Researcher: The target is a type II toxin-antitoxin system HicB family antitoxin from Bacteria, possibly one domain of it.
Target sequence: MPDLPAYAYRTSWSDRDGECVATCDEIPGLSGLAPTPGRAIEELEVTIRAWLDYLAAHGLPVPPPSAVPFRRHER
Starting antibody, VH and VL, each numbered sequentially along its chain: VH: EVQLQESGPGLVQPSQSLSITCTVSGFLLSRYFIHWVRQSPGKGLEWLGVISNDGDNRYNAAFISRLSISKDNSKSQVFFKMNSLQTNDTAIYFCVRLDLSRIAFDYWGQGTLVTVSA VL: DVLMTQTPLSLPVSLGDQASISCRSSQTLLNDYGFQLLEWYLQKPGQSPKLLIYKASKRASGVPDRFSGSGSGTDFTLKISRVEAADLGVYYCFQNLYLPHTFGGGTKLEIK

In silico complex, binder last:
């Protein structure tokens, strides 16, 4: 199974959800929630794998990882 | 508050084109996929197509020759156009948001009835 | 196209009954990473469909735990443990793995 792209993960605590939240910069609509940051990243990675498979099934491009923090690639 | 609202013509004559605008609020179109689904007495619920967050589209092969989907992220609007309508295209047309984590349709518009009648 | 076959077409019940609705797909809905992209939607009269179950068995936000989804591969079931008036309407299964995405024909849950 191929490794996930080197996406930029962030974790934080959510008072609203009472859990840690993991996100990646490249796909802002995805998240993983868990009691700890490590578990939240694991949940996020499961979700990323499912999403990338969904994109592939539609013949849609996979978002590339960010090479530079918070900057978008020039096109 | 996430909302989607379709605005369409109501009545269309056969062979004419249909244009529907889906106006969204509470989220950025640049971050979500928008799908189109219709519901008719003869065929039930039918998936028509999708526009990605990046503006790529995929269409149901049955409609691909006469369907186009586009959007304007700055206006929070998605545009649905279908050519060469016939009476069996009479349906309620929905724009629908795909939730990326669940990979499911979490918010639907109210739907707009389009009647195709001479 | 993936054919989605729902049974029964109509399911008359009394309030408080258990209800069970079947959905069969013509192809497996298990993706390469072990997810089954099968969803259940409820459409009440005059309303848009609303998501109940995603990935075959996960309840959407705000859906009561009397709703449960189960099944694997091609055979899926939605169960409602105690039917309430708010549960009446038409239930649709939907596959979200193959293009074109396809819905089942619907099951109308109605009072006897």

Modeller: The structures and binding effects discussed here are all computed; they are plausible, but nothing has been measured.

Researcher: Take the mutant VH L98Y / VL F35I / VL N96M. What do the old residues touch, and how does it fare?

Modeller: In CDR-H3, L98 packs against the target's helical W51 and Y54. VL F35, in CDR-L1, sits on V46 and A50, and VL N96, in CDR-L3, hydrogen-bonds to Y54. The mutant is far inferior by the score, so the starting design stays the baseline. The model settles on no reliable pose, leaving no new contacts to read. One likely cost is at VL 96, where methionine's side chain cannot replace asparagine's hydrogen bond, but the three changes are not separated.

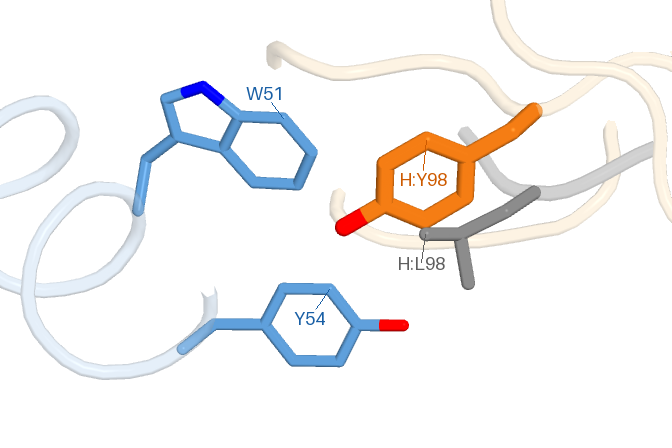
VH L98Y beside the target's W51 and Y54, with the old side chain in gray, the new one in orange and the target's residues in blue. Throughout, dashed lines are the polar contacts of just the one model drawn; the text follows the consensus of the predictions, so the two can differ.

Researcher: What about VH I103E / VL D32T / VL L37T?

Modeller: VH I103, in CDR-H3, lies against A50, W51 and Y54. In CDR-L1, VL D32 holds a negative charge close to the target's D53, and L37 only grazes Y54. This mutant is predicted to bind much more weakly, and the baseline is unchanged. Again the complex has no dependable predicted arrangement. The glutamate is the likeliest problem, since it brings a negative charge to a largely nonpolar contact, though that remains an inference from a triple change.

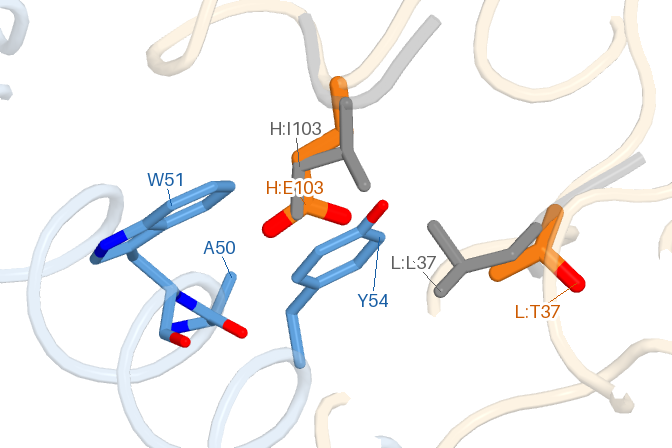
VH I103E and VL L37T, with the target's A50, W51 and Y54.

Researcher: Now three changes within CDR-H3: VH L98Y / L100I / S101R.

Modeller: L98 contacts W51 and Y54, L100 covers G29, L30 and W51, and the S101 side chain hydrogen-bonds to the backbone of S31 in the target's loop. The modelled interface deteriorates badly, and the starting design remains the baseline. No trustworthy pose emerges, so the fate of those contacts is unknown. Arginine puts a positive charge where a small neutral side chain was, which may be part of the trouble; the data do not isolate it.

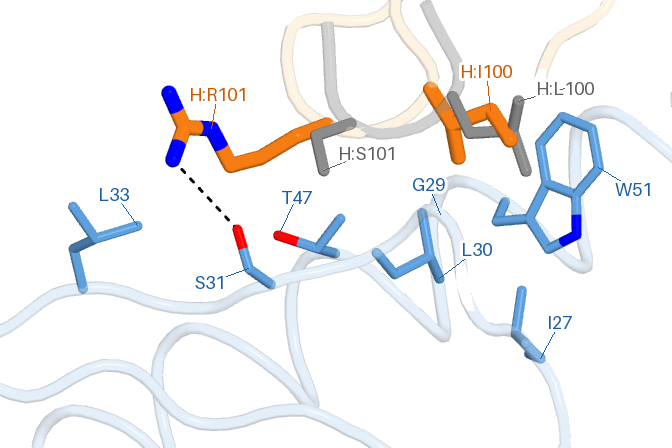
VH L100I and S101R near the target's I27, G29, L30, S31, L33, T47 and W51.

Researcher: And VH L98F / VL N96S, which pairs a larger nonpolar residue with a shorter polar one?

Modeller: The old L98 packs against W51 and Y54, while VL N96 both packs against Y54 and hydrogen-bonds to it. The mutant is computed to be unfavorable, and the baseline holds. F98 keeps both of its neighbors, but S96 makes only slight contact with Y54 and H58. Elsewhere, VH D56 shifts from L60 to P61, VH L100 loses G29, and VL H101 trades its hydrogen bond to H58 for one to Y54. VL L97 gains a hydrogen bond to H58 through its own backbone. Serine's shorter side chain probably explains the lost contact at 96, though not necessarily the whole result.

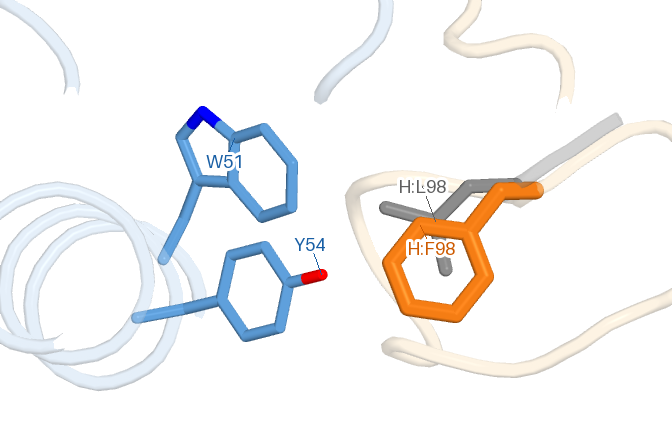
VH L98F facing the target's W51 and Y54.

Researcher: How does VH F33L / L100F / S101Q compare?

Modeller: F33, in CDR-H1, fills a contact with W51, L55 and L60. L100 touches G29, L30 and W51, and S101 bonds to the backbone of S31. Predicted binding is greatly diminished, so this mutant is not carried forward. F100 actually gains packing on I27 and P28, and Q101 keeps the S31 bond while adding L30. VH S52 also reaches L60, and R58 packs against H58. Against that, L33 retains only W51, D56 leaves L60, and VL N31 loses its contacts with D53, including a hydrogen bond. Leucine's smaller side chain at 33 may cost more than the new contacts return.

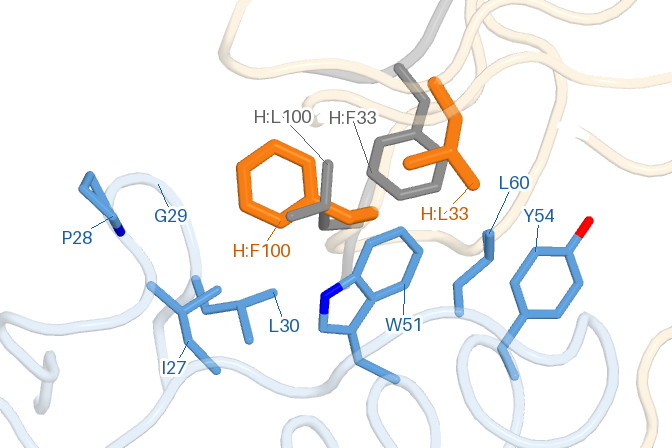
VH F33L and L100F among the target's I27, P28, G29, L30, W51, Y54 and L60.

Researcher: Then VH S52E / S101Y / VL L99I?

Modeller: S52, in CDR-H2, is only lightly in contact with L60; S101 bonds to the backbone of S31; and VL L99, in CDR-L3, packs against H58. By the score the mutant is far inferior, and the baseline does not move. It has no well-defined predicted pose, so no replacement contacts can be described. E52 would bring a negative charge near nonpolar L60, a possible penalty, but nothing here distinguishes its effect from the other two.

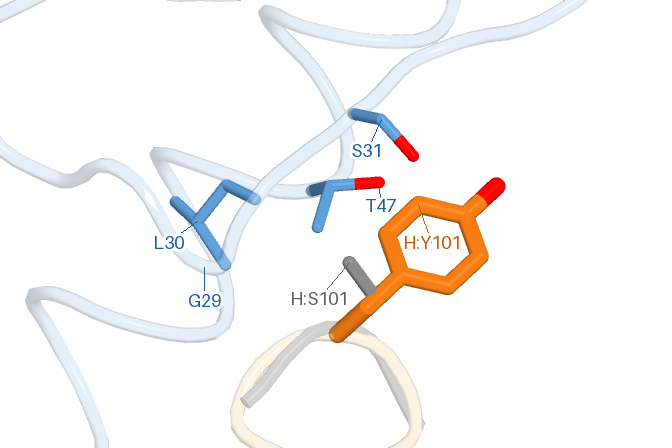
VH S101Y laid onto the earlier design's pose, with the target's G29, L30, S31 and T47.

Researcher: Consider VH S30T / S101N / VL Y33I.

Modeller: S30, in CDR-H1, has no steady target contact. S101 bonds to the backbone of S31, and VL Y33, in CDR-L1, packs against M1, R49 and D53. This mutant is predicted to bind more tightly and becomes the new baseline. N101 keeps the backbone bond, adds a hydrogen bond to S31 itself, and packs against L30 and T47. VL I33 keeps M1 and R49 but exchanges D53 for A50; VL N31 loses packing on D53, and T30 still has no steady contact. Asparagine's larger polar side chain plausibly helps at 101, but the gain belongs to the set.

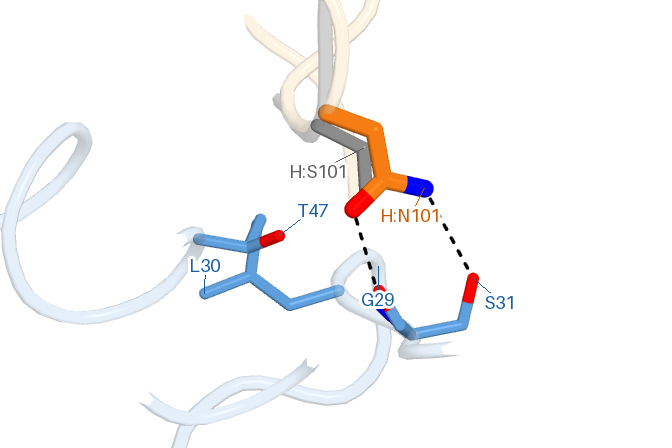
VH S101N near the target's G29, L30, S31 and T47.

Researcher: From that baseline, what does VH R31L / L100T / N101F do?

Modeller: R31, in CDR-H1, packs against P28; L100 meets G29, L30 and W51; and N101 combines packing on L30 and T47 with its two hydrogen bonds at S31. Predicted binding is essentially unchanged, so the baseline stays. L31 still covers P28, T100 drops G29, and F101 keeps the packing but loses both hydrogen bonds. Phenylalanine's side chain cannot make those bonds, so an unseen compensation, perhaps from the other changes, would be needed to explain the level result.

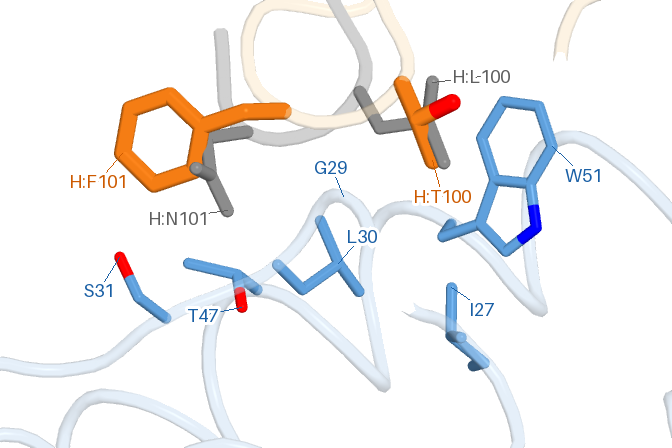
VH L100T and N101F, with the target's I27, G29, L30, S31, T47 and W51.

Researcher: What happens with VH R58Q / L100T / VL L99T?

Modeller: In CDR-H2, the R58 side chain hydrogen-bonds to the backbone of H58. L100 packs against G29, L30 and W51, and VL L99 lies on H58. The mutant is computed to be unfavorable and is set aside. Q58 keeps its bond and adds packing on H58, T99 still touches H58, and T100 loses only G29. These contacts do not clearly account for the decline. Losing the positive charge at VH 58 is one possible cost.

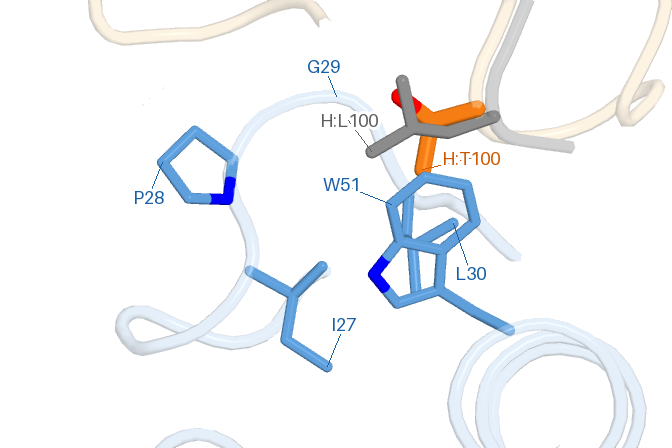
VH L100T near the target's I27, P28, G29, L30 and W51.

Researcher: And VH I103L / VL D32T / VL L37S?

Modeller: I103 packs against A50, W51 and Y54, D32 places its charge near the like-charged D53, and L37 just reaches Y54. The score shows no meaningful difference, so the baseline is retained. L103 preserves all three contacts, T32 hydrogen-bonds to D53, and S37 has no steady contact. VH F33 and H35 gain packing and a hydrogen bond, respectively, at Y54. However, L100 loses G29, N101 loses its bond to S31 itself, and VL N96 loses its bond to Y54. Relief of the charge clash at D53 may be offset by those losses.

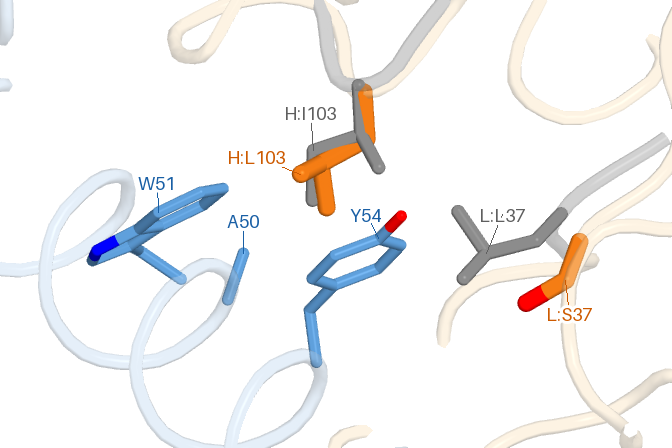
VH I103L and VL L37S around the target's A50, W51 and Y54.

Researcher: How about VH F33R / N101F / VL L99N?

Modeller: F33 packs against W51, L55 and L60; N101 packs against L30 and T47 and hydrogen-bonds at S31; VL L99 covers H58. The modelled interface deteriorates severely, and the baseline remains. The predicted placement is too uncertain to assign new contacts. Arginine's charge fits poorly with the nonpolar surroundings of VH 33, a likely contributor, although all three changes arrive together.

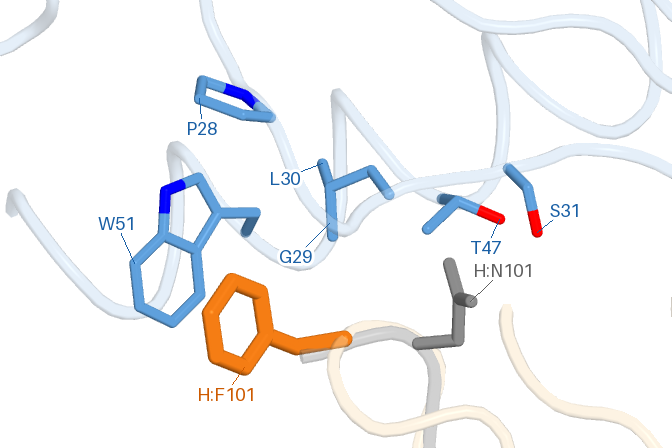
VH N101F near the target's P28, G29, L30, S31, T47 and W51.

Researcher: Next, VH R31S / VL D32N.

Modeller: R31 packs against P28, and VL D32 sets a negative charge near the target's negative D53. The mutant is superior by the score and becomes the baseline. N32 now hydrogen-bonds to D53 and packs against it. S31 makes only light contact with P28 and G29, and N101 loses its packing on T47. Replacing a repelling charge with a neutral polar group is a sensible reason for the gain, though the contribution of R31S is not isolated.

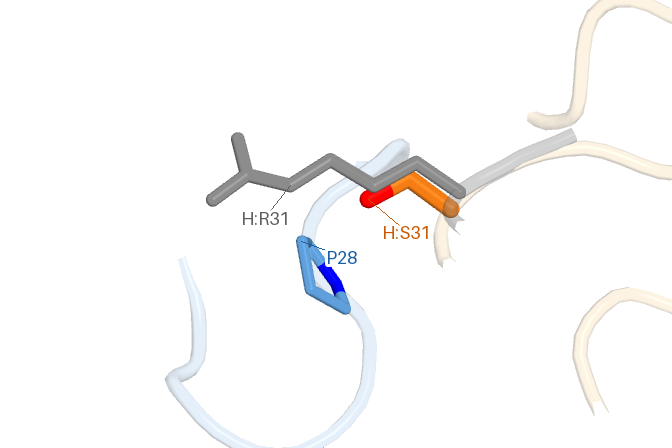
VH R31S beside the target's P28.

Researcher: Does VH L100D / VL N31R / VL I33F change the picture?

Modeller: VH L100 packs against G29, L30 and W51, VL N31 hydrogen-bonds to D53, and VL I33 sits on R49 and D53. Binding is predicted to be far weaker, so the baseline is kept. R31 does form a salt bridge with D53, and D100 still touches L30 and W51. VL F33 moves to P2 and R49. VH F33 gains packing on Y54 and H35 a hydrogen bond to it, but R58 loses L60, VL N32 loses D53, and VL N96 loses its Y54 bond. Aspartate's charge against nonpolar L30 and W51 may outweigh the salt bridge.

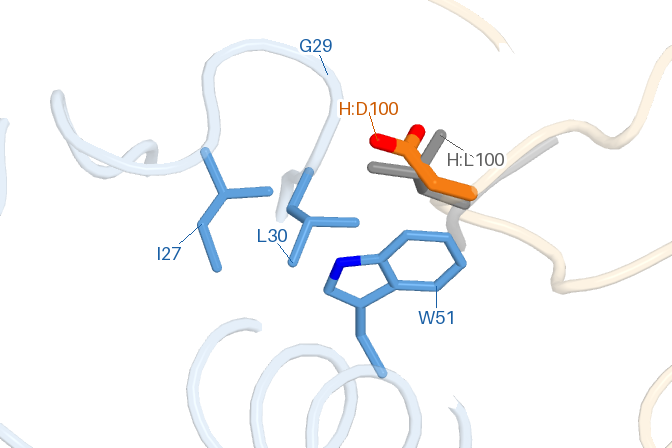
VH L100D with the target's I27, G29, L30 and W51.

Researcher: What of VH F33V / L98V / VL N96Y?

Modeller: F33 spans W51, L55 and L60, L98 meets W51 and Y54, and VL N96 packs against and hydrogen-bonds to Y54. The mutant is computed to be highly unfavorable, leaving the baseline in place. V33 keeps only W51, V98 has no steady contact, and Y96 lightly meets Y54 and H58. N101 gains a bond to the backbone of G29 and packing on T47, while D56 moves from L60 to P61. VL F35 loses V46, and VL H101 loses its bond to H58. Valine's smaller size plausibly leaves both VH contacts underfilled.

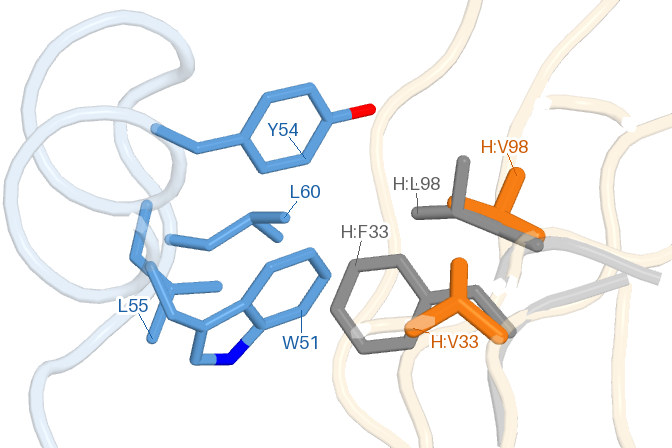
VH F33V and L98V near the target's W51, Y54, L55 and L60.

Researcher: And VH L100Q / I103M / VL I33Y?

Modeller: L100 covers G29, L30 and W51, I103 packs against A50, W51 and Y54, and VL I33 contacts R49 and D53. This mutant is predicted to diminish binding, and the baseline stands. Q100 keeps only W51, M103 loses A50, and VL Y33 adds A50 to its old partners. VL F35 also gives up V46. The reduced nonpolar contact at VH 103 may contribute, but the changes cannot be ranked individually.

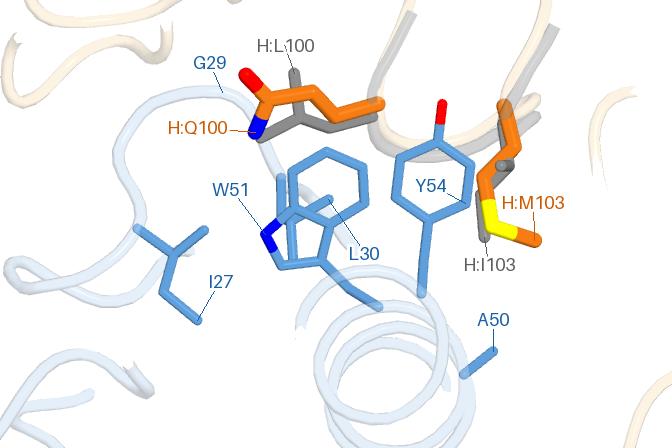
VH L100Q and I103M with the target's I27, G29, L30, A50, W51 and Y54.

Researcher: Turn to VH H35Y / R58K / L100G.

Modeller: H35, in CDR-H1, scarcely reaches Y54. The R58 side chain bonds to the backbone of H58 and G59 and packs against L60, while L100 packs against G29, L30 and W51. The modelled interface improves, and this mutant becomes the baseline. Y35 hydrogen-bonds to Y54. K58 keeps the H58 bond and L60 packing but loses G59, and G100 has only faint contact with L30, T47 and W51. VL F35 loses V46, and VL H101 loses a bond to Y54. The new bond from Y35 could help offset the lost packing, but no single change earns the credit.

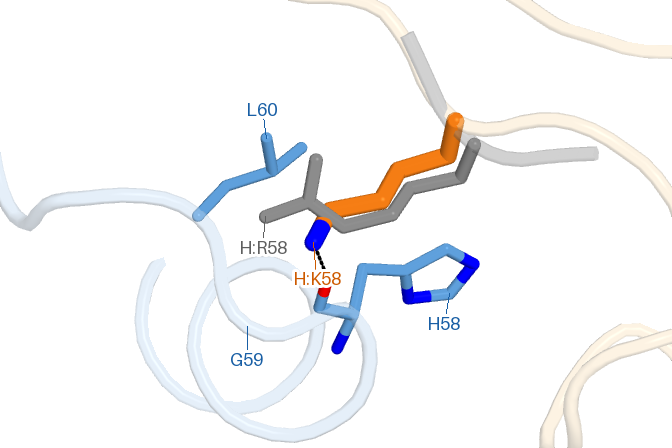
VH R58K near the target's H58, G59 and L60.

Researcher: With G100 now in place, how does VH F33V / I103L do?

Modeller: F33 still packs against W51, L55 and L60, and I103 against A50, W51 and Y54. The mutant is inferior by the score, so the baseline is unchanged. L103 keeps all its neighbors, but V33 retains only W51. S52 gains L60, D56 gains P61, and VL I33 gains A50; K58 loses its bond to the H58 backbone. The smaller side chain at 33 is the more visible loss, though the pair was not split.

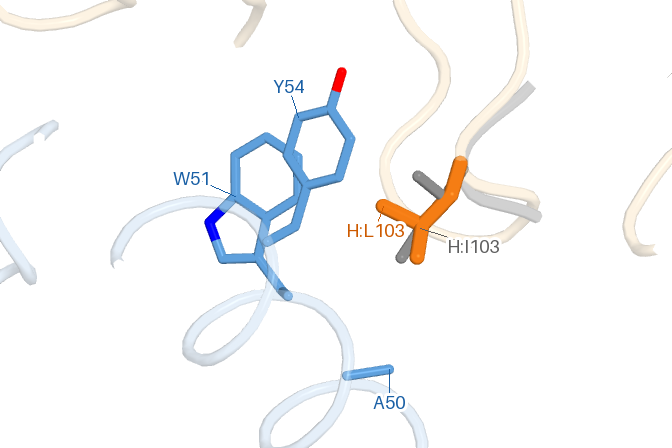
VH I103L facing the target's A50, W51 and Y54.

Researcher: And VH T30R / F33Y?

Modeller: T30 makes slight contact with P28, and F33 fills the space at W51, L55 and L60. Predicted binding is weaker, and the baseline is kept. R30 touches P28 no more firmly than before, while Y33 retains all three packing partners. D56 gains P61, but K58 loses its bond to the H58 backbone. Tyrosine's added polar hydroxyl may suit this nonpolar contact less well than phenylalanine; the contacts alone do not settle it.

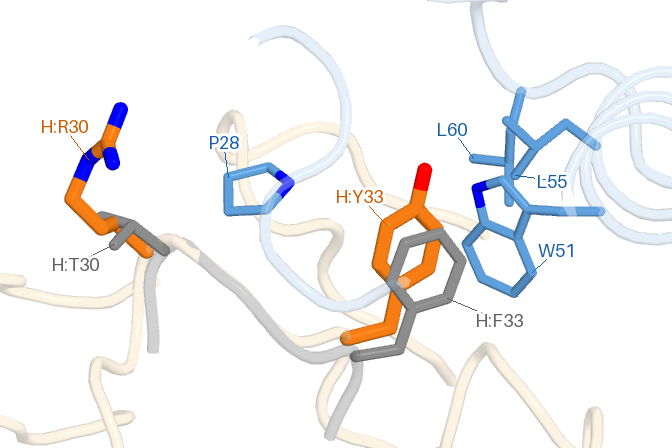
VH T30R and F33Y near the target's P28, W51, L55 and L60.

Researcher: Which design is best overall, and what sequence does it have?

Modeller: It is the H35Y / R58K / L100G mutant, which also carries VH S30T, R31S and S101N and VL D32N and Y33I. It is predicted to bind far more tightly than the starting design.
Final VH and VL: VH: EVQLQESGPGLVQPSQSLSITCTVSGFLLTSYFIYWVRQSPGKGLEWLGVISNDGDNKYNAAFISRLSISKDNSKSQVFFKMNSLQTNDTAIYFCVRLDGNRIAFDYWGQGTLVTVSA VL: DVLMTQTPLSLPVSLGDQASISCRSSQTLLNNIGFQLLEWYLQKPGQSPKLLIYKASKRASGVPDRFSGSGSGTDFTLKISRVEAADLGVYYCFQNLYLPHTFGGGTKLEIK

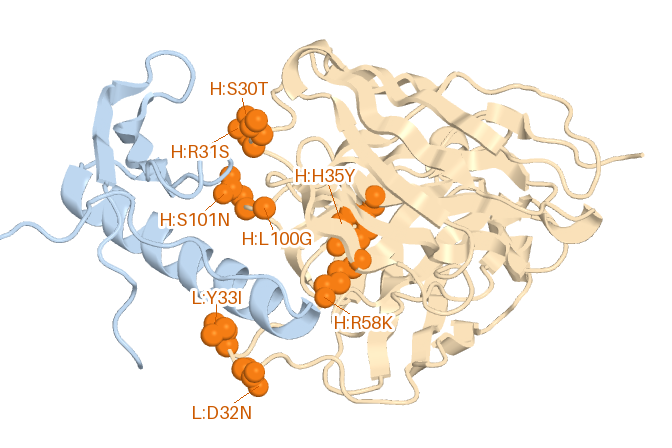
The whole final complex, with the target in pale blue, the binder in pale orange and the side chains that differ from the start as orange spheres.

Researcher: What does this target want from a binder?

Modeller: The predictions favor a nonpolar core on the helix around W51 and Y54. VH F33, L98 and I103 carry much of it. At 33, phenylalanine outlasts leucine, valine, arginine and tyrosine, always in combined changes. L98 likewise survives every replacement tried, and I103 seems to tolerate leucine better than glutamate. VL F35 adds nonpolar contact at A50.

Around that core, polar matches matter. VH N101 suits the S31 loop, Y35 and VL N96 bond to Y54, and K58 reaches the H58 backbone. Near D53, neutral hydrogen-bonding residues at VL 31 and 32 look suitable; avoid a negative charge there, and do not assume that a salt bridge will rescue a design. VL L99 and H101 complete the contact at H58.

VH 100 is more forgiving: glycine sits in the best design and threonine in a mutant that breaks even, so large contacts there are not essential. Avoid placing charge in the nonpolar core or trimming its large side chains. Because most changes came in groups, these are preferences to test singly, not settled rules.